Researcher: An arginine on a beta strand stands out in this site on a putative Se/S carrier protein-like domain-containing protein from Clostridia. The binder is a nanobody, numbered sequentially along its chain rather than by an antibody scheme.

The target sequence is: MNYYIIVFKNTFDAMAADKYLQEGKYDFRIMPTPTSITKSCGICVRINDKEVMNEVIKDNKFEYKNIYLKDNNGYVSIE

The starting nanobody is: QLQLVESGGGLVQPGGSLRLSCEASGFESDDDVMYWYRQAPGKQRELVAFILEDGSAYYADSVKGRFTISRDNAKNTVYLQMNSLRPEDTAIYYCAKDDEWKPSSERYWGKGTPVTVSS

Modelled complex:
């Protein structure tokens, strides 16, 4: 199953994203950042739905480092 | 029945210490993140710390170096050791936990345990 992850440069940004996503009641999941992704906070945000991903990024209410798509080949940077 | 029960709150003088506990029961997943939040009077609830199943812990800047989150997975319990307490730490402290089957927006919350730091 394909899904997106948003990774953060630090814990402060991850906490801000969690706050925004909680308040908006978006369909998201906090998870450990994959070990293959370095120089990032150990916590990332998973979003399964492309339309939800597009909406939260368009809103631009939190800082993030990068976005990846998880597919059969692994995590592919898409931003 | 899913349940989170906090304990250990109370009245303490500035510079003092408290240890909060939160026991989780009825949850199906063992890979969930456990959280401590707090809400001071008249303020929004804020995340204080969270801990992954493997023990990796993360803290808000305001408590880093003073608070320690830990967990005992065999007891489904998370702890918050609060040292060097300050009046601005006065709040109701809430335990929270995700369920593997549900998004984090549907996070489960305890009833809270009050902490007062005052002379």
């Amino acid at each position: 199953m394909n899904y997106y992850i948003i990774v953060f440069k630090n814990t402060f940004d991850a906490m801000a994203a969690d706050k925004y996503l909680q308040e908006g009641k978006y369909d998201f999941r906090i998870m450990p950042t994959p070990t293959s992704i370095t120089k990032s906070c150990g916590i990332c945000v998973r979003i399964n739905d492309k339309e939800v991903m597009n909406e939260v990024i368009k809103d631009n209410k939190f800082e993030y480092k990068n976005i990846y798509l998880k597919d059969n080949n692994g995590y592919v940077s898409i931003e | 029945q899913l349940q989170l029960v906090e304990s250990g709150g109370g009245l303490v003088q500035p510079g003092g210490s408290l240890r909060l506990s939160c026991e989780a029961s009825g949850f199906e997943s063992d890979d969930d993140v456990m959280y401590w939040y707090r809400q001071a009077p008249g303020k929004q609830r804020e995340l204080v710390a969270f801990i992954l199943e493997d023990g990796s812990a993360y803290y808000a800047d305001s408590v880093k170096g003073r608070f320690t989150i830990s967990r005992d997975n065999a007891k489904n319990t998370v702890y918050l050791q609060m040292n060097s307490l300050r009046p601005e730490d006065t709040a109701i402290y809430y335990c929270a936990k995700d369920d593997e089957w549900k998004p984090s927006s549907e996070r489960y919350w305890g009833k809270g345990t009050p902490v007062t730091v005052s002379s």

How do they meet?

Modeller: Every structure and binding outcome here is predicted, and none is measured. That arginine, target R29, forms a salt bridge with binder D32 and hydrogen-bonds to the backbone of binder D99 and K102. CDR3 runs along target residues 25 to 30 and reaches D18 on a helix, while CDR2 covers target M15, P32 and I43. Each variant is compared with the parent sequence, meaning the best design up to that point.

Researcher: Binder D99, in CDR3, meets target R29 through its backbone. Is the D99N variant predicted to bind more strongly than the parent sequence, or more weakly?

Modeller: Neither; predicted binding is about equivalent, so the parent sequence stays. N99 keeps the backbone hydrogen bond, which presumably has no need of a charged side chain.

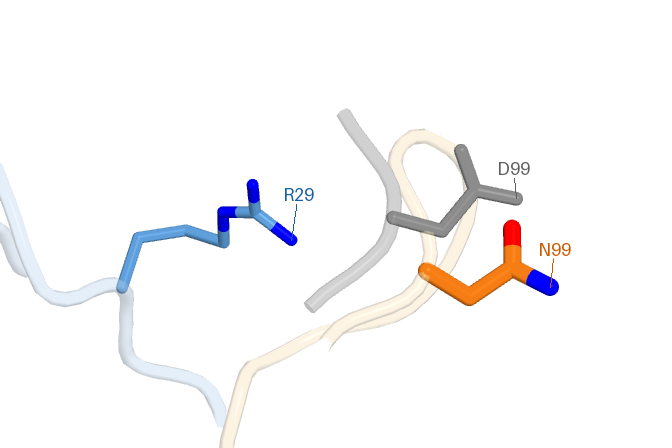
D99N beside target R29, with the old side chain gray, the new one orange and the target blue. The close-ups each come from a single predicted structure, whose polar contacts are dashed; the description keeps to bonds found in a majority of the models.

Researcher: Binder L52, in CDR2, rests against target P32 and I43. Is L52F an upgrade?

Modeller: Yes, a large predicted upgrade, and this variant becomes the parent sequence. F52 keeps those contacts and adds target I30 and M31. The broad aromatic ring probably covers this nonpolar stretch of strand more fully than leucine can.

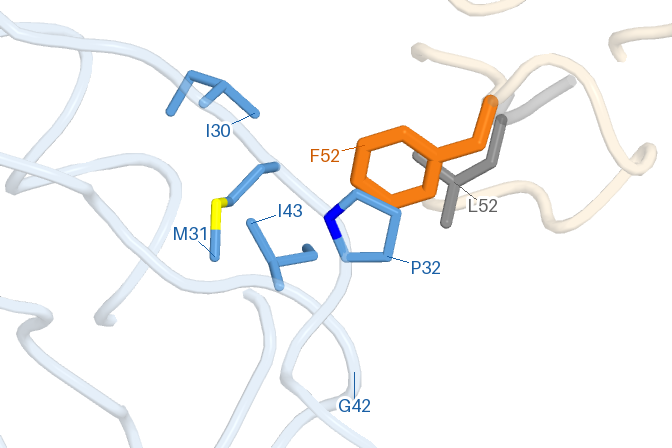
L52F with target I30, M31, P32, G42 and I43.

Researcher: In CDR3, binder S105 lies against target K25 and F28 and hydrogen-bonds to the backbone of Y26. Does S105P do anything to binding at all?

Modeller: Yes, it greatly weakens predicted binding. No reliable bound arrangement emerges, so there are no new contacts to read. Proline removes the hydroxyl and restricts the backbone, and either could be responsible.

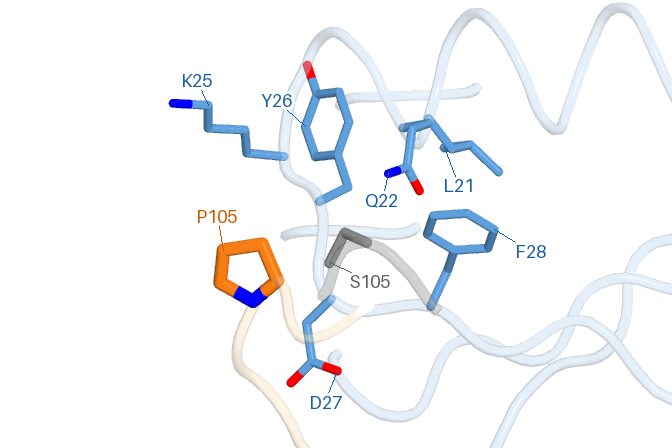
S105P laid onto the earlier design's pose, near target K25, Y26, D27 and F28.

Researcher: S105A replaces that same serine beside target K25, Y26 and F28. Which better describes this variant, a stronger binder or a weaker one?

Modeller: A much weaker one in the prediction, again with no trustworthy placement on the target. Alanine is essentially serine without its hydroxyl, which suggests that the hydrogen bond to the target backbone matters.

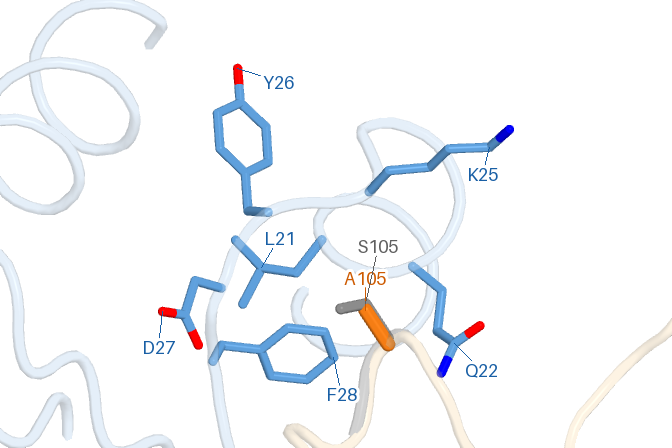
S105A with target K25, Y26, D27 and F28.

Researcher: Binder R107, in CDR3, makes a salt bridge with target D18 and leans on Q22. Is R107I an upgrade?

Modeller: No, a large computed downgrade, and the complex is too uncertain to interpret. Isoleucine is shorter and uncharged, so the likely cost is the lost pairing with the acidic side chain on the target helix.

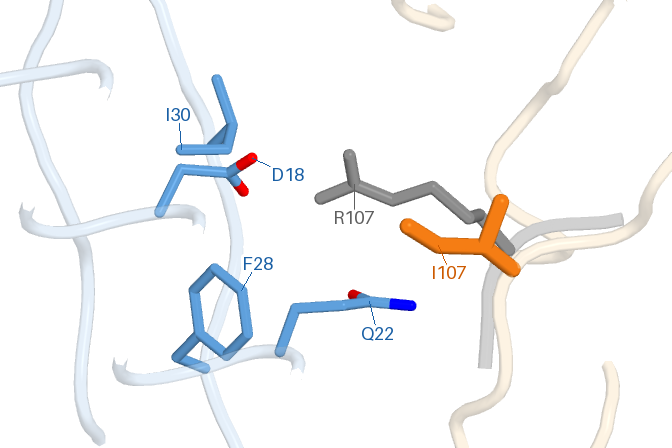
R107I laid onto the earlier design's pose, near target D18, Q22, F28 and I30.

Researcher: Binder Y58, in CDR2, touches target T11, G42 and I43. Does Y58H change binding?

Modeller: Yes, it strengthens predicted binding, and the parent sequence now carries both L52F and Y58H. Of those partners, H58 keeps only target I43, so the contacts do not explain the gain. The smaller ring may simply be easier to accommodate here.

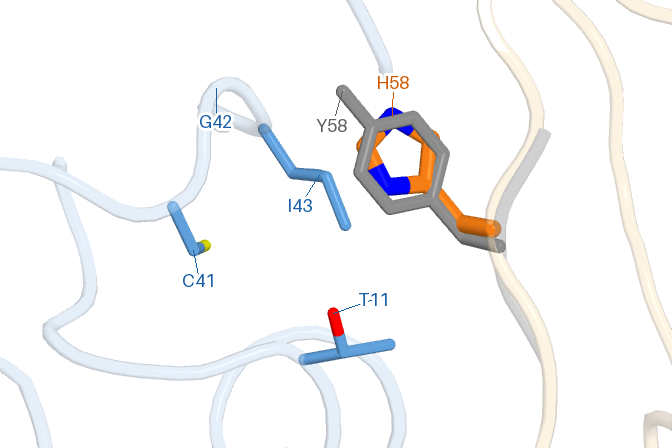
Y58H with target T11, C41, G42 and I43.

Researcher: Binder P103, in CDR3, sits against target D27. Is the P103V variant stronger or weaker than the parent sequence?

Modeller: Weaker, as modelled. V103 touches target R46 and N48 instead, with a backbone hydrogen bond to N48, and binder S105 gains a backbone hydrogen bond to target D27. However, binder S104 loses its backbone pairing with target F28 and its packing against F28 and R29. Proline probably holds the loop in register with that stretch, and the new contacts seem a poor exchange.

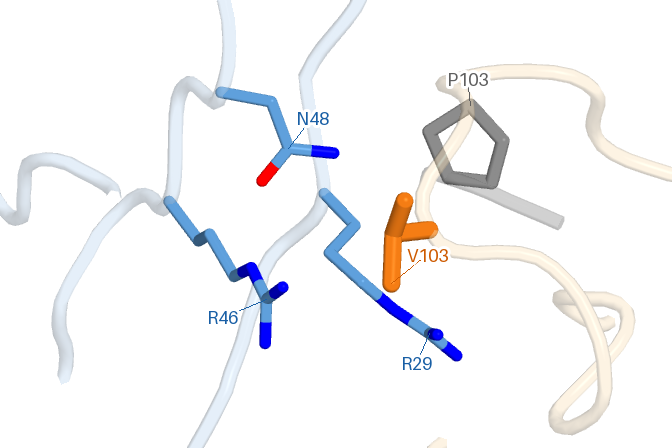
P103V with the old binder laid onto the new pose, near target R29, R46 and N48.

Researcher: With H58 in place, binder S105 still contacts target K25, F28 and the Y26 backbone. Is S105P an upgrade on this parent sequence?

Modeller: No, a predicted downgrade. This time a complex can be read, with P105 against target D27. Binder A60 gains contact with target M15, but binder D32 and K102 lose their bonds to target R29, and binder P103 leaves target D27. The replacement appears to disturb the interface well beyond its own position.

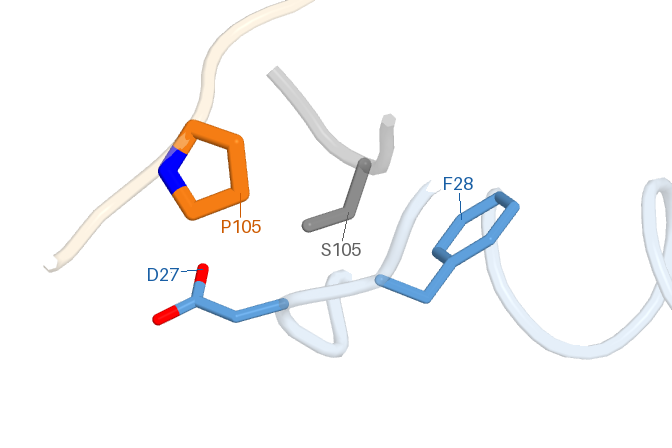
S105P with the old binder laid onto the new pose, near target D27 and F28.

Researcher: The backbone of binder K102, in CDR3, hydrogen-bonds to target R29. Does K102P do anything to binding?

Modeller: Yes, computed binding weakens sharply, and the nanobody has no dependable position on the target. Even a backbone contact can be sensitive to proline, which removes the amide hydrogen and limits backbone angles. That may be the trouble here, though a role for the lysine side chain is not excluded.

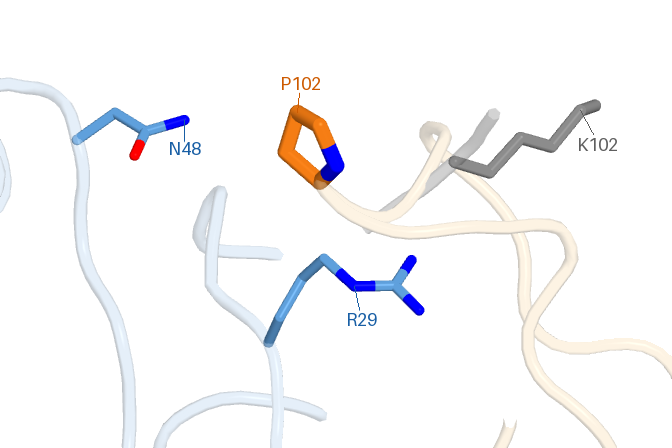
K102P laid onto the earlier design's pose, near target R29 and N48.

Researcher: Binder F50, in CDR2, lies across target M15 and I43. Does F50V make a stronger binder or a weaker one?

Modeller: Neither; it is predicted to bind about equally, and F50 stays. V50 keeps target I43 but loses M15. Binder H58 picks up target G42, while binder R107 no longer leans on target Q22. A smaller hydrophobic side chain seems sufficient at this position.

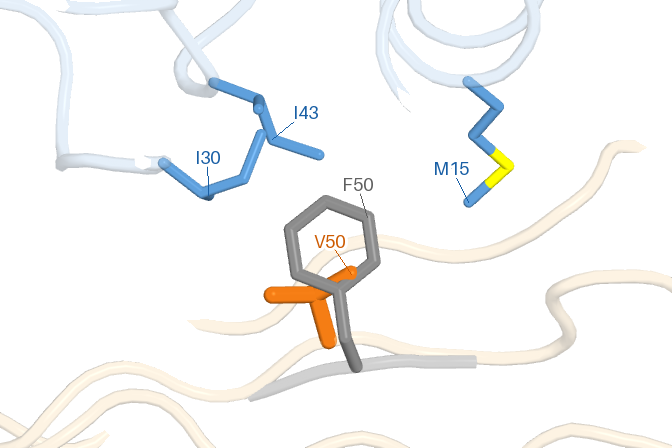
F50V with target M15, I30 and I43.

Researcher: P103L replaces the binder proline that rests on target D27. Is that an upgrade?

Modeller: No, a modelled downgrade. L103 only grazes target D27, F28 and N48. Binder K102 loses its hydrogen bond to target R29, as does binder S104 to the backbone of target I30. As with valine, hydrophobic bulk apparently cannot substitute for the shape proline gives the loop.

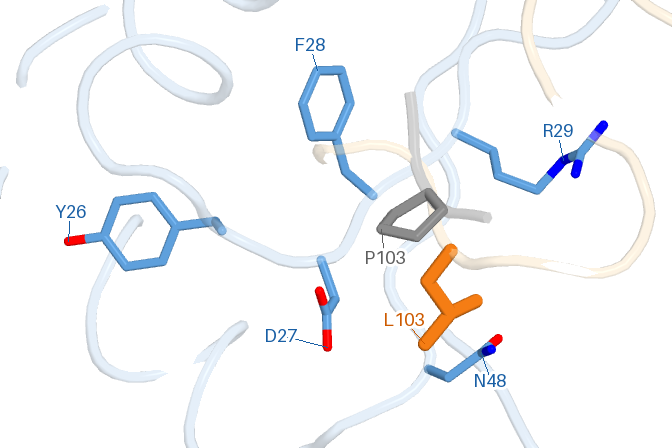
P103L with target Y26, D27, F28, R29 and N48.

Researcher: Binder D99 still has its backbone hydrogen bond to target R29. Does D99S affect binding at all?

Modeller: Not really; it is neutral in the prediction and is not carried forward. S99 makes the same bond. Together with D99N, this suggests that the backbone does the work and that small polar side chains are largely interchangeable here.

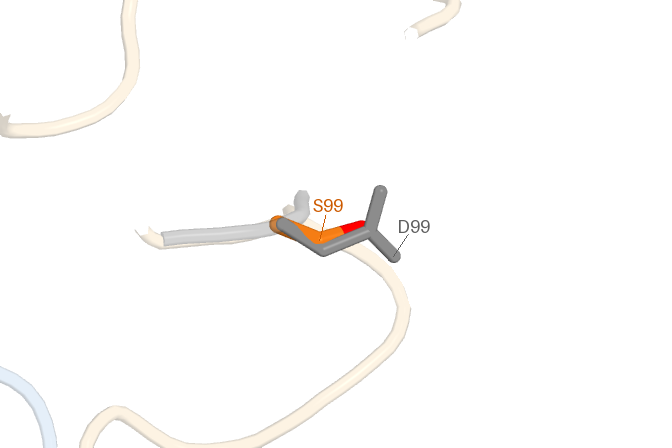
D99S, with no target residue close enough to be drawn.

Researcher: P103D puts aspartate where the binder's proline meets target D27. Stronger or weaker?

Modeller: Far weaker by prediction, with no credible bound structure. Losing proline's constraint is the likely problem it shares with valine and leucine, and a negative charge beside target D27 may add repulsion.

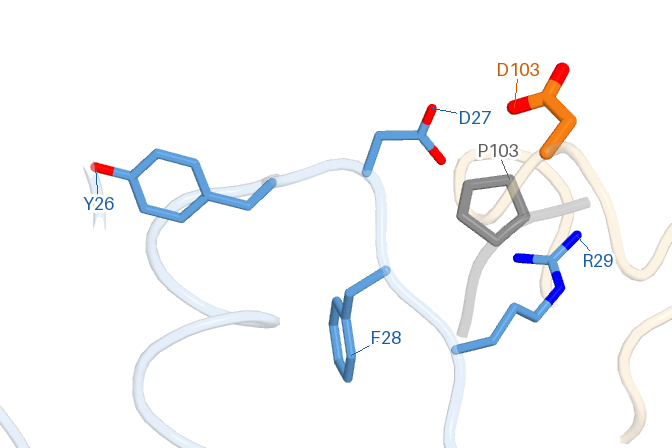
P103D with target Y26, D27, F28 and R29.

Researcher: In the present parent sequence, binder F52 covers target I30, M31 and P32. Is F52N an upgrade?

Modeller: No, a large predicted downgrade, leaving the binding geometry unresolved. A small polar amide is probably a poor match for this nonpolar surface, which fits the advantage of phenylalanine over leucine.

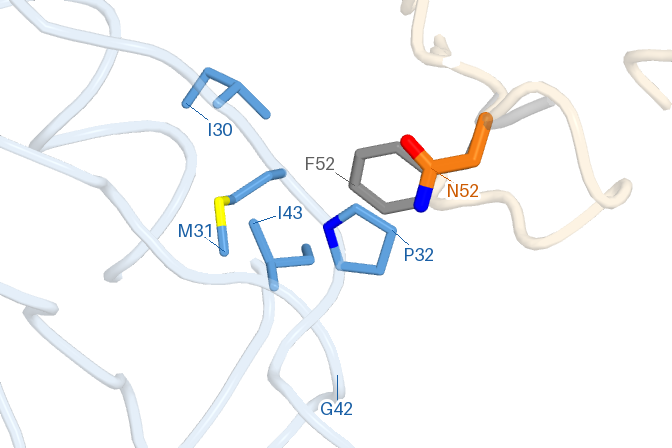
F52N laid onto the earlier design's pose, near target I30, M31, P32 and I43.

Researcher: Binder Y35, in CDR1, only brushes target I30. Does Y35I do anything to binding?

Modeller: Yes, it greatly weakens modelled binding. I35 has no consistent contact with the target, although binder V33 and F50 now reach target I30 and binder H58 reaches target G42. Those contacts do not explain so large a loss. The tyrosine may support the surrounding binder side chains and loops.

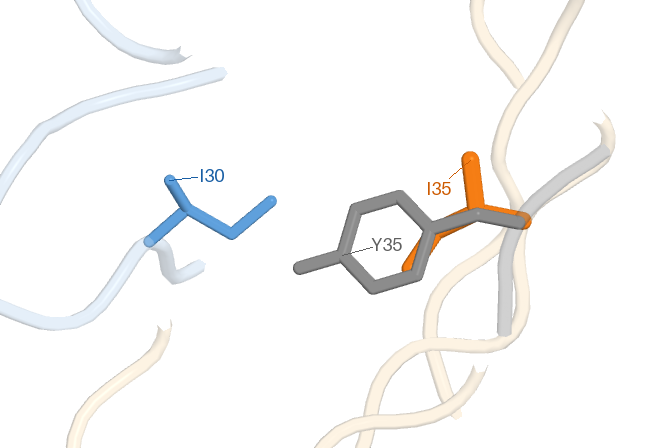
Y35I beside target I30.

Researcher: S105Q lengthens the binder side chain that meets target K25, F28 and the Y26 backbone. Is this variant a stronger binder or a weaker one?

Modeller: A weaker one, as computed. Q105 lies against target D27 and F28, without the K25 contact or the Y26 hydrogen bond. Binder D98 gains a salt bridge with target R29, which apparently does not compensate. Glutamine can donate hydrogen bonds, but is probably too long to reproduce serine's.

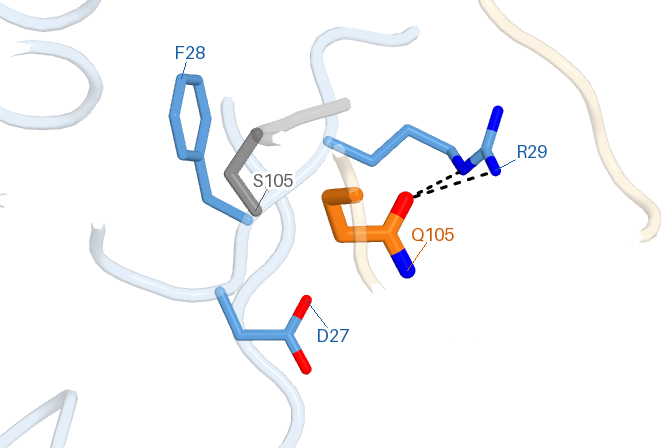
S105Q with the old binder laid onto the new pose, near target D27, F28 and R29.

Researcher: Y35D replaces the binder tyrosine that lightly touches target I30. Is it an upgrade?

Modeller: No, a steep predicted downgrade, with no reliable complex to inspect. Both a hydrophobic and a charged replacement fare badly here, so the tyrosine's size and shape probably matter more than its slight target contact suggests.

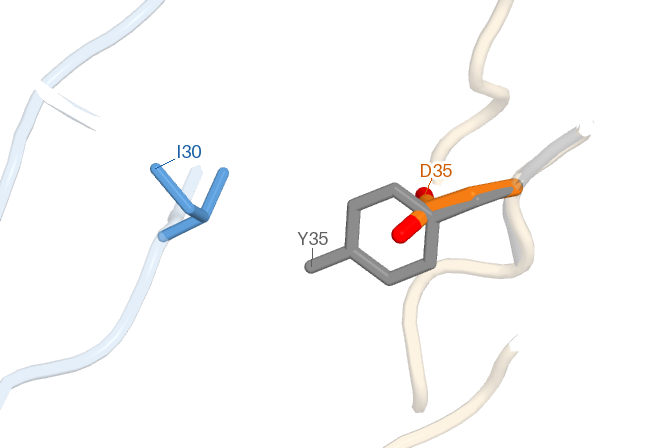
Y35D laid onto the earlier design's pose, beside target I30.

Researcher: Binder Y59, in CDR2, makes glancing contact with target T11 and M15. Does Y59F do anything to binding?

Modeller: Not really; it is predicted to be neutral, so Y59 stays. F59 skims the same residues, suggesting that the hydroxyl contributes little.

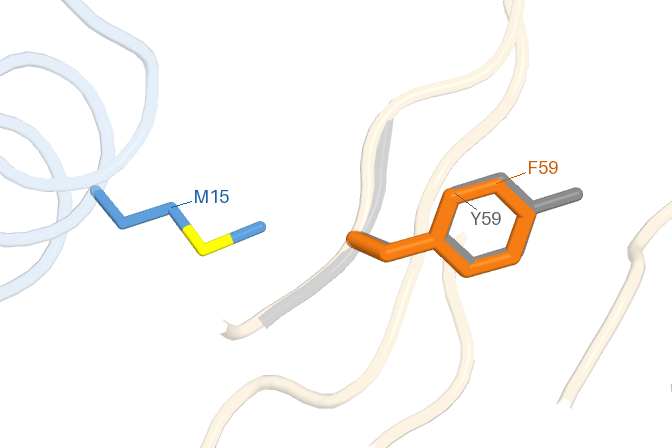
Y59F beside target M15.

Researcher: Which design is best overall?

Modeller: The nanobody carrying L52F and Y58H. It is predicted to bind far better than the starting design, with moderate confidence in its interface.

Its sequence is: QLQLVESGGGLVQPGGSLRLSCEASGFESDDDVMYWYRQAPGKQRELVAFIFEDGSAHYADSVKGRFTISRDNAKNTVYLQMNSLRPEDTAIYYCAKDDEWKPSSERYWGKGTPVTVSS

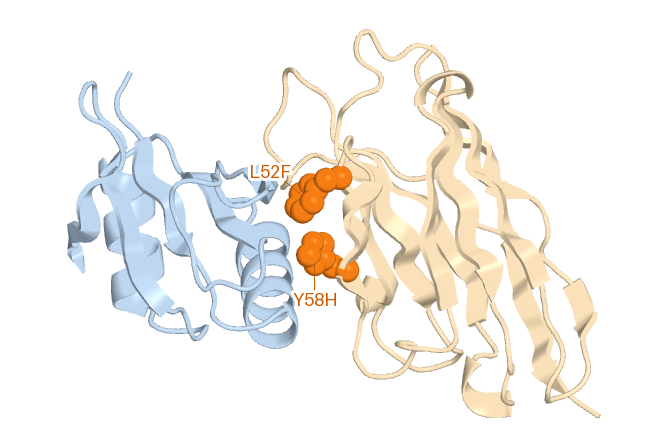
The whole final complex, with the target pale blue, the binder pale orange and the L52F and Y58H side chains as orange spheres.

Researcher: What does this target want from a binder?

Modeller: In CDR2, the predictions favor a large aromatic side chain at binder position 52, covering target I30, M31 and P32, and histidine over tyrosine at binder position 58, beside target I43. Binder position 50 accepts either phenylalanine or valine.

In CDR3, they favor a loop that lets binder S104 hydrogen-bond to the backbone of target F28 and I30. That means keeping binder P103, probably for shape, and S105 for its short hydroxyl side chain, which reaches the target Y26 backbone. They also favor binder R107 opposite target D18. Target R29 is held by binder D32 and the backbone at 99 and 102, although no variant tests D32 itself.

They disfavor proline at binder positions 102 and 105, an acid at 103, a small polar side chain at 52, and replacing Y35 merely because it makes so little contact. There is more freedom at binder position 99, where asparagine and serine are tolerated, and at 59, where phenylalanine serves about as well as tyrosine.